# Fitting a minibinder to a Leuconostoc membrane protease

An aspartate stands out among the oily side chains of this site on a CPBP family intramembrane metalloprotease from Leuconostoc. The binder is a helical protein of 82 residues. All structures and changes in binding here come from computation, not experiment.

Target: MNWVLPAIFGQTEDIGLNQQIIENMFHQGGIVSLLFKFDMVITAPIIEEIFYRGILFEEAKSLGKVVQFVWPTLVFAAIHSPSTPNQWTVYLTGGVLLMVIRLITKKLQYTVMFHMGHNLMSVMGL

Starting binder: MTKKEKKILKKFKKELKKMAKNGVSPLVVELFADNFFALFAWERILKHGDGDPEFYKELKELFDEYLKTRKEIREEIEKNEK

Structure prediction before any mutation:
Amino acid sequence: MNWVLPAIFGQTEDIGLNQQIIENMFHQGGIVSLLFKFDMVITAPIIEEIFYRGILFEEAKSLGKVVQFVWPTLVFAAIHSPSTPNQWTVYLTGGVLLMVIRLITKKLQYTVMFHMGHNLMSVMGL
Amino acid sequence: MTKKEKKILKKFKKELKKMAKNGVSPLVVELFADNFFALFAWERILKHGDGDPEFYKELKELFDEYLKTRKEIREEIEKNEK
């Protein structure tokens, strides 16, 4: 399976030798830049929450509530390819917060909206 | 997915492949695919919650079709990069 979306989220904090390529995509043209920003703020949160807090969450249900909480949270963080303890902390904290919202509200709608808000703030900080 | 939604998806996949054949950037084609599926998914997310027995089934069906669509688009892109 191809999980390309996590690379989009983590790039602004750990951009390495490919920074020029990524910046070209962001500045290639008005419509391409807009599509990138829309994907980061709107689309990726929808797709990611469907997978982690919708599908993986329900598939882990038979393994007990601890696994149902921990497994999607760990996979979410790991997919973002954290390379430092600080990056692990960021993605794990985000994943825990989203999972808490999932459990309290019992609706994917609210985890998606929270995720969108976080990514909007990230895009605005660029 | 409804019969109408499957028909719309089939037409959309055809347009994405046409975009790839016409030299549209692979990244842009993939972004359109992602955005289209997010729109389909958002309606389900608003409609359903934990108490709905169809929730997981509908999300899984949509996500599997999303993954199939991404694979088909990637194959079309690779075919045209010769």

Each trial edits the parent, the best design so far, and edits carry forward only when they improve on it. Residues belong to the binder unless marked as the target's.

## The two contact helices

Problem: Leu27 touches target Met25 and Phe36, while Tyr56 hydrogen-bonds to target Glu59. What do L27W and Y56H do?

Solution: The design ranks worse. Trp27 adds target Val32, but His56 loses target Glu59. Either tryptophan's bulk or histidine's smaller, more polar ring may fit poorly.

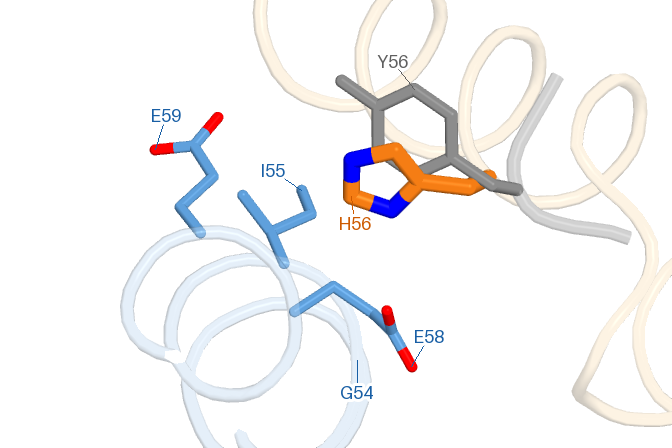
Y56H beside target Ile55, Glu58 and Glu59, with the old side chain gray, the new orange and the target blue. Throughout, dashed lines are the polar contacts of just the one model drawn; only those that persist from model to model count as bonds in the text.

Problem: Leu31 meets target Phe36 and Asp39, Leu59 meets target Ile50, and Arg70 has no stable partner. How do L31I, L59A and R70Y fare?

Solution: Predicted binding holds level. Ile31 adds target Leu35, Ala59 adds target Ile55, and Tyr70 grazes target Pro6. Closer helix packing may compensate for alanine's size.

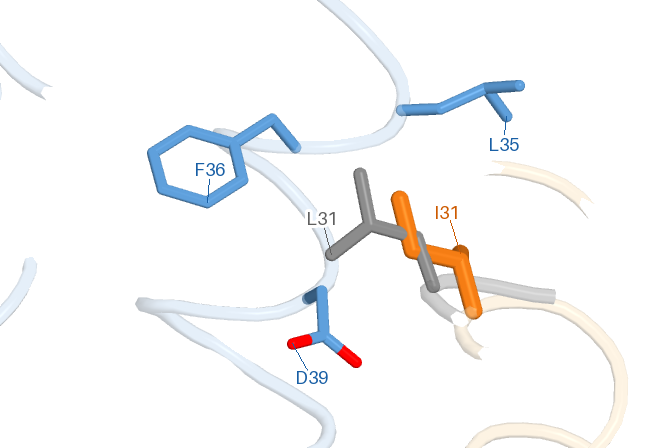
L31I beside target Leu35, Phe36 and Asp39.

Problem: Neither Arg70 nor Arg74 consistently reaches the target. What follows from R70F and R74Q?

Solution: The modelled interaction gets weaker. Neither replacement finds a partner, so the contacts leave this unexplained.

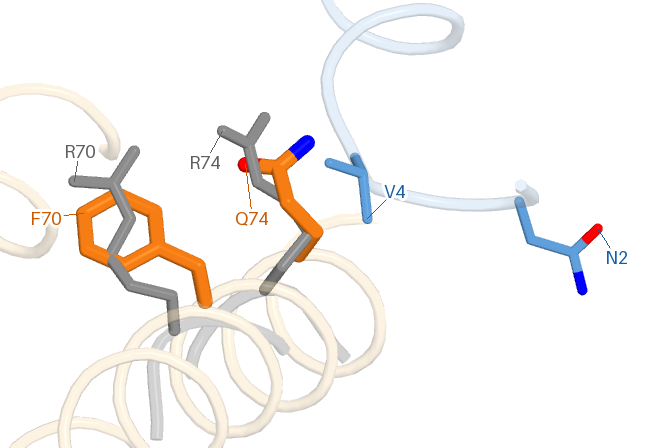
R70F and R74Q with target Asn2 and Val4.

Problem: Leu27 rests on target Met25 and Phe36, and Asn35 hydrogen-bonds to target Thr43. Do L27I and N35T matter?

Solution: The ranking is essentially unchanged. Ile27 loses target Met25, while threonine keeps the hydrogen bond, its hydroxyl apparently standing in for the amide.

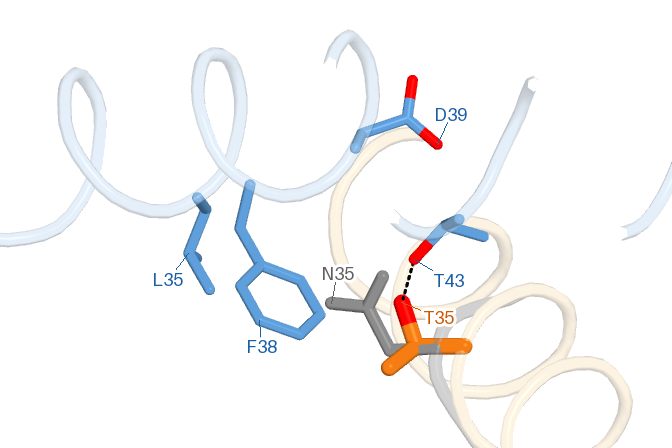
N35T beside target Phe38 and Thr43.

Problem: L27D puts a charge where leucine meets target Met25 and Phe36, while R70K and N80L alter unengaged positions. What happens?

Solution: The design ranks about the same. Asp27 makes no lasting contact, suggesting that this parent depends little on Leu27.

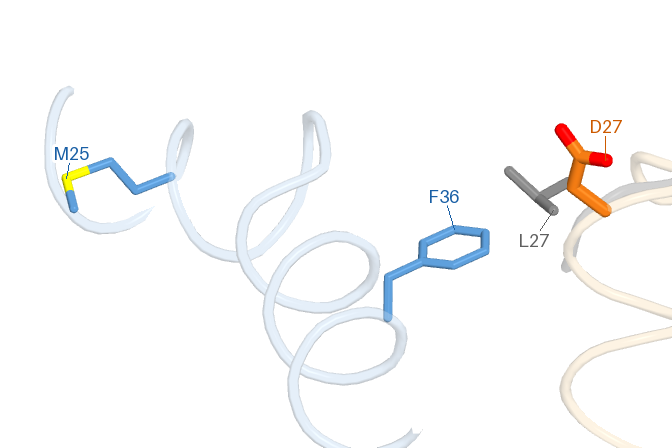
L27D with target Met25 and Phe36.

Problem: Asn35, Leu46 and Lys60 contact target Thr43, Gln109 and Ile55, respectively. What comes of N35S, L46I and K60L?

Solution: Computed binding stays similar. All three contacts survive, probably explaining the tolerance. A new hydrogen bond from the Ile46 backbone to target Lys107 brings no evident gain.

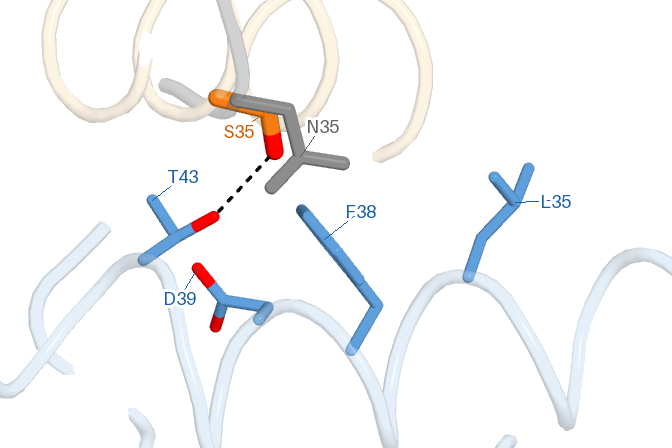
N35S beside target Phe38 and Thr43.

Problem: Asp34 lies near the like-charged target Asp39 and, with Tyr66, touches target Ile47. Asn35 bonds to target Thr43. How do D34W, N35Q and Y66L compare?

Solution: This variant is predicted to bind more weakly. The charge conflict disappears, but Gln35 bonds to target Asp39 instead, and Tyr56 changes partners. The larger residues may shift the binder, though no edit is isolated.

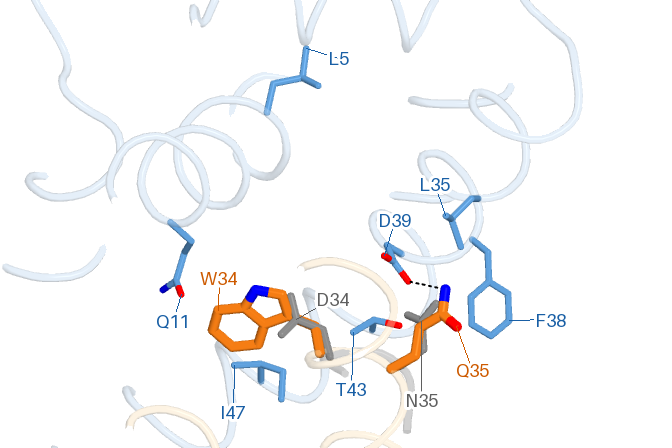
D34W and N35Q with target Asp39, Thr43 and Ile47.

Problem: Leu59 sits against target Ile50, Leu67 brushes target Trp3, and Arg74 is unengaged. What about L59A, L67F and R74E?

Solution: The ranking hardly moves. Ala59 adds target Ile55 and Phe67 reaches target Phe9, while Asp34 and Tyr66 leave target Ile47. Gains and losses may cancel.

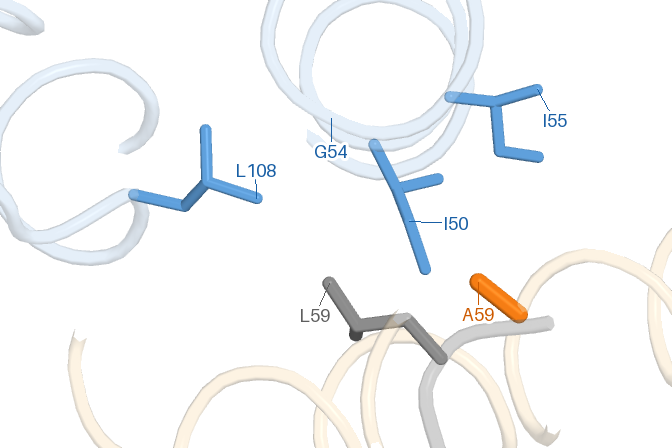
L59A beside target Ile50 and Ile55.

Problem: Leu46 touches target Gln109, and Tyr56 hydrogen-bonds to target Glu59. What results from L46I and Y56F?

Solution: Predicted affinity is about equal. The Ile46 backbone again bonds to target Lys107. Phe56 loses its hydrogen bond but stays against target Ile55 and Glu58, suggesting that the ring matters more than the hydroxyl.

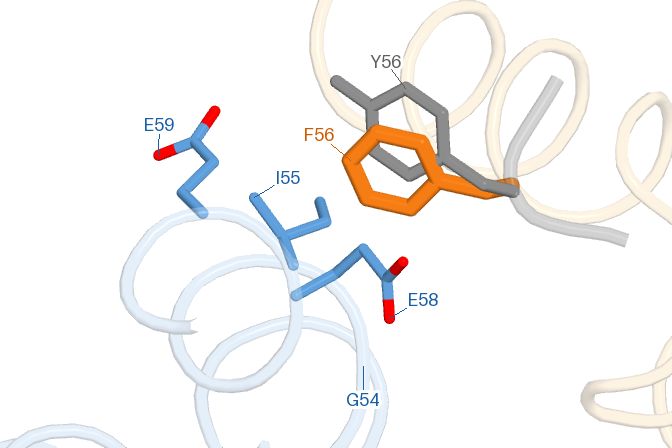
Y56F beside target Ile55, Glu58 and Glu59.

## The second helix and its adjoining loop

Problem: Val28, Glu30 and Lys82 all lack stable target contacts. What do V28A, E30Y and K82Q change?

Solution: The design ranks better and becomes the parent. Ala28 only grazes target Val32, and the other two remain unengaged. Elsewhere, Leu27 gains target Ile15 and Val32, and Leu39 gains target Phe38, while some other contacts lapse. The helix may settle better against this hydrophobic patch, but no single edit can be credited.

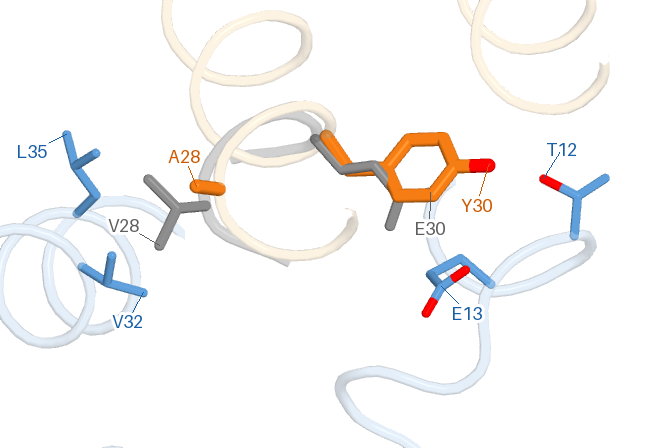
E30Y and V28A with target Thr12, Glu13 and Val32.

Problem: Asp34 neighbors target Asp39, and Ala38 nestles against target Thr43, Ile46 and Ile47. How do D34E and A38G fare?

Solution: Modelled binding is much the same. Glu34 touches target Asp39 but retains the charge conflict, and Gly38 makes only glancing contact. Alanine's methyl group seems dispensable.

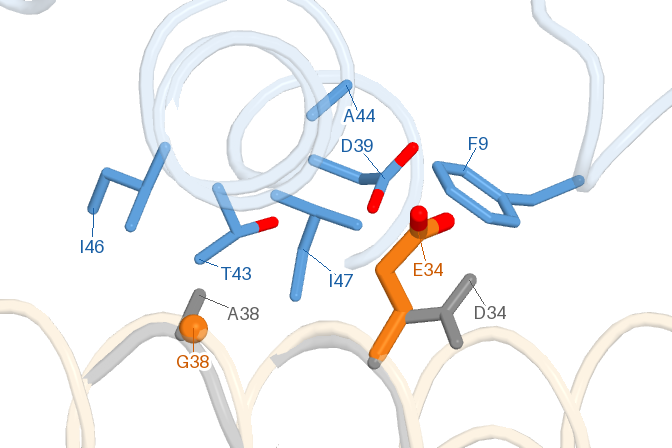
D34E and A38G with target Asp39, Thr43 and Ile47.

Problem: Ile45 contacts target Ile50, Leu108 and Gln109, and Gly49 skims target Lys107. Tyr56 now lies on target Gly54, Glu58 and Leu108 and bonds to target Arg102. What follows from I45F, G49A and Y56L?

Solution: The modelled interaction gets weaker. Phe45 trades target Ile50 for target Ile46 and Val112, Ala49 brushes target Lys106, and Leu56 keeps only target Glu58. Losing tyrosine's broad ring is one plausible cause.

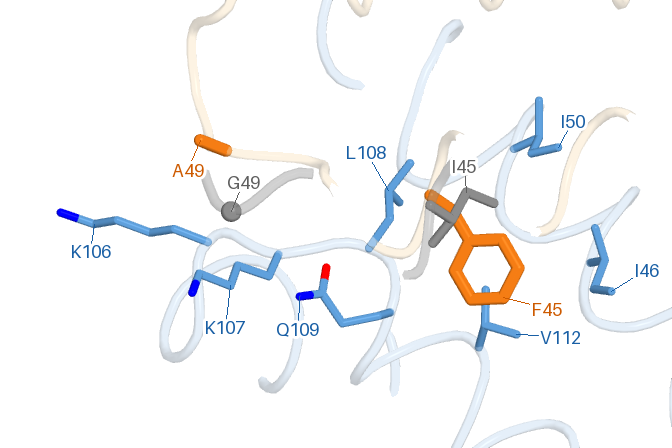
I45F and G49A with target Ile50, Lys107 and Leu108.

Problem: Ala38 meets target Thr43, Ile46 and Ile47, while Gly51 scarcely reaches target Lys106. What do A38G and G51Q do?

Solution: The design is predicted to bind more tightly, and both edits carry forward. Gly38 gives up packing, but Gln51 lies against target Lys107 and hydrogen-bonds to target Gln109 and the backbone of target Leu108. An amide both donates and accepts hydrogen bonds, so it may anchor the loop, although G51Q is not tested alone.

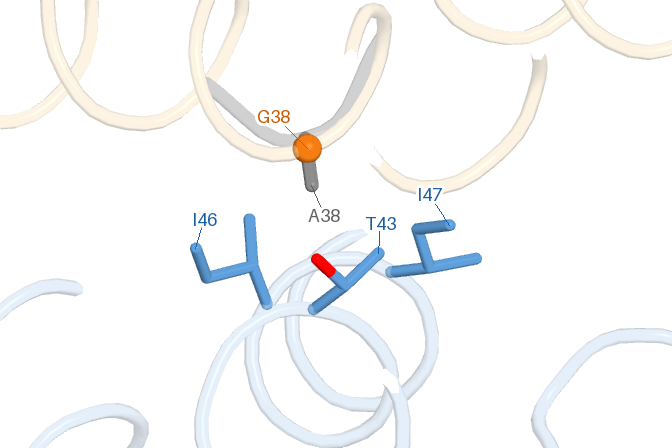
A38G beside target Thr43, Ile46 and Ile47.

## The hydrophobic face and its rim

Problem: Asn35 bonds to target Thr43 and the backbone of target Leu35, while Phe37 has no regular partner. What comes of N35I and F37Y?

Solution: The variant ranks alongside the parent. Tyr37 stays unengaged, and Ile35 presses against target Leu35, Phe38 and Thr43. Hydrophobic contact may replace the lost hydrogen bonds.

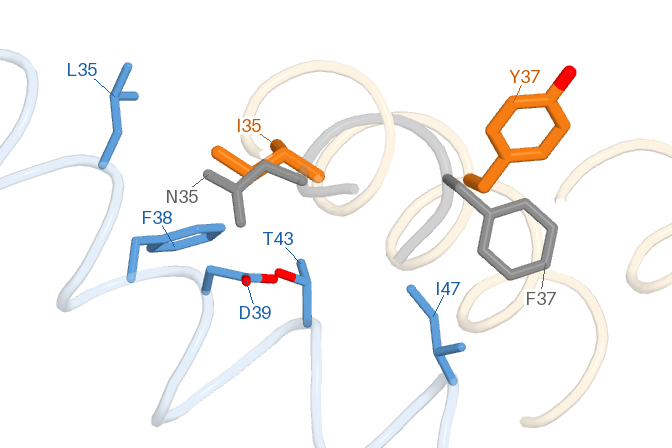
N35I and F37Y with target Leu35, Phe38 and Thr43.

Problem: Trp42 spans target Ile46, Gln109, Val112, Met113 and Met116. Arg70 now touches target Gln11, and Lys11 is unengaged. What happens with K11E, W42F and R70Y?

Solution: Predicted binding weakens. Phe42 retains only target Ile46 and Val112, Tyr70 grazes target Val4 and Leu5, and Glu11 finds no partner. Phenylalanine is probably too small to reach the methionines, though the other edits may contribute.

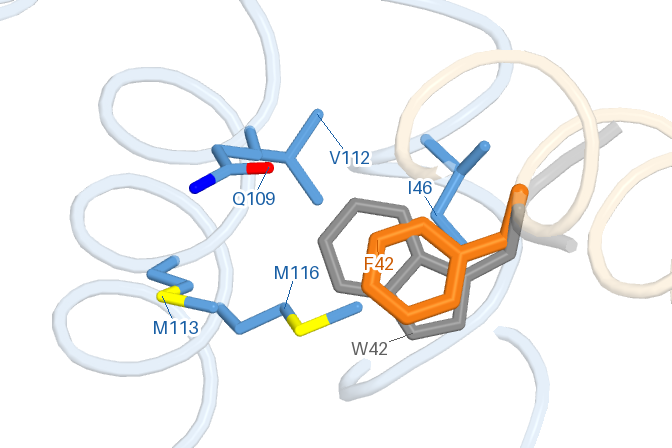
W42F with target Ile46, Val112, Met113 and Met116.

Problem: The Gly49 backbone bonds to target Lys107, and Arg70 meets target Gln11. Do G49P and R70K matter?

Solution: The ranking holds steady. Both contacts persist, suggesting that the loop accommodates proline's rigidity and that lysine can substitute for arginine.

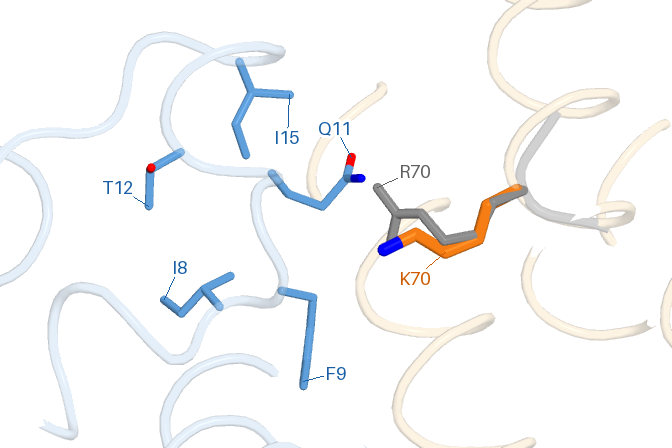
R70K with target Ile8, Gln11 and Ile15.

Problem: Ile45 touches target Ile50, Leu108 and Gln109, while Tyr56 contacts target Gly54, Glu58, Arg102 and Leu108. How do I45Y and Y56Q fare?

Solution: The design ranks far worse. Tyr45 hydrogen-bonds to the target backbone but leaves target Ile50, Gln56 makes only faint contact, and Trp42 loses target Met113 and Met116. The new polar bonds apparently cannot repay the packing lost with this pair.

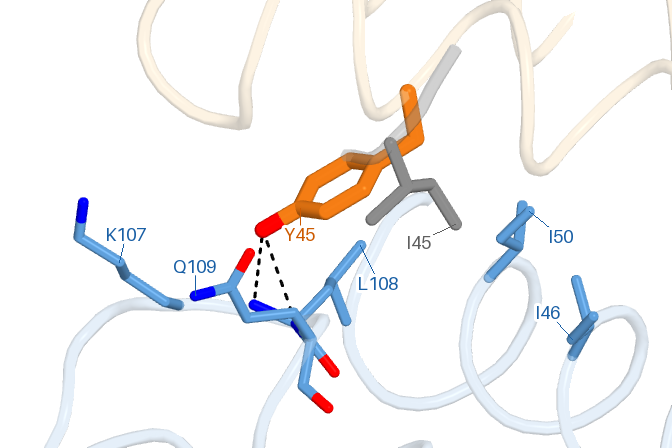
I45Y with target Ile50, Leu108 and Gln109.

Problem: Phe32 touches target Leu35, and Asn35 bonds to that residue's backbone and to target Thr43. What results from F32L and N35I?

Solution: Expected binding is about unchanged. Leu32 keeps its partner, and Ile35 again exchanges hydrogen bonds for packing, which this largely nonpolar patch seems to accept.

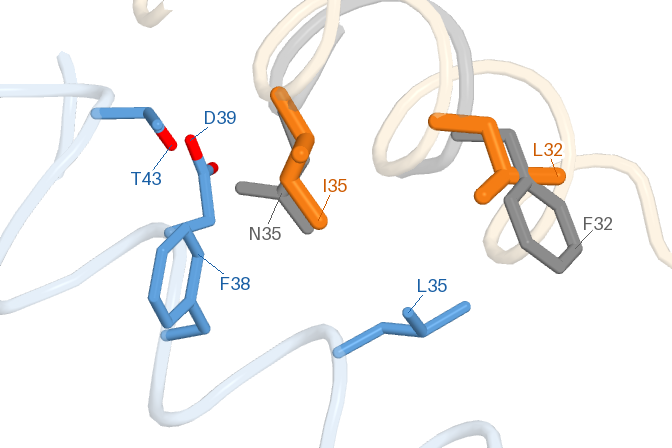
N35I and F32L with target Leu35, Phe38 and Thr43.

## The whole interface

The best design carries V28A, E30Y, A38G, G51Q and K82Q. It ranks better than the start, and its interface is modelled with confidence.

Final binder: MTKKEKKILKKFKKELKKMAKNGVSPLAVYLFADNFFGLFAWERILKHGDQDPEFYKELKELFDEYLKTRKEIREEIEKNEQ

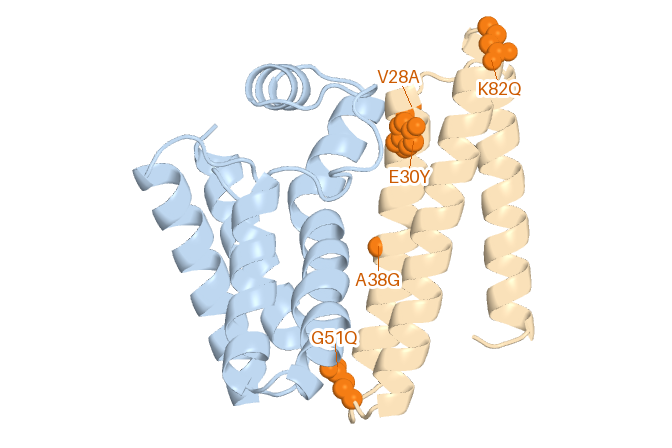
The final complex, with the target pale blue, the binder pale orange and changed side chains as orange spheres.

The predictions favor a hydrophobic face with polar anchors at its edge. Trp42 spreads a large ring over target Val112, Met113 and Met116, branched Ile45 meets target Ile50, and the unedited Phe63 covers target Ile47 and Phe51. Position 56 appears to prefer a six-membered aromatic ring near target Glu58, while Gln51 supplies hydrogen bonds around target Leu108 and Gln109. At the other end, Leu27 and Tyr30 meet target Ile15.

Position 35 accepts small polar residues or isoleucine, and position 59 tolerates alanine. Removing the like charge beside target Asp39 shows no benefit in the one combination tried. Because edits come in groups, the cautions are inferences: the predictions favor avoiding a smaller ring at 42, aromatic bulk at 45 and nonaromatic side chains at 56.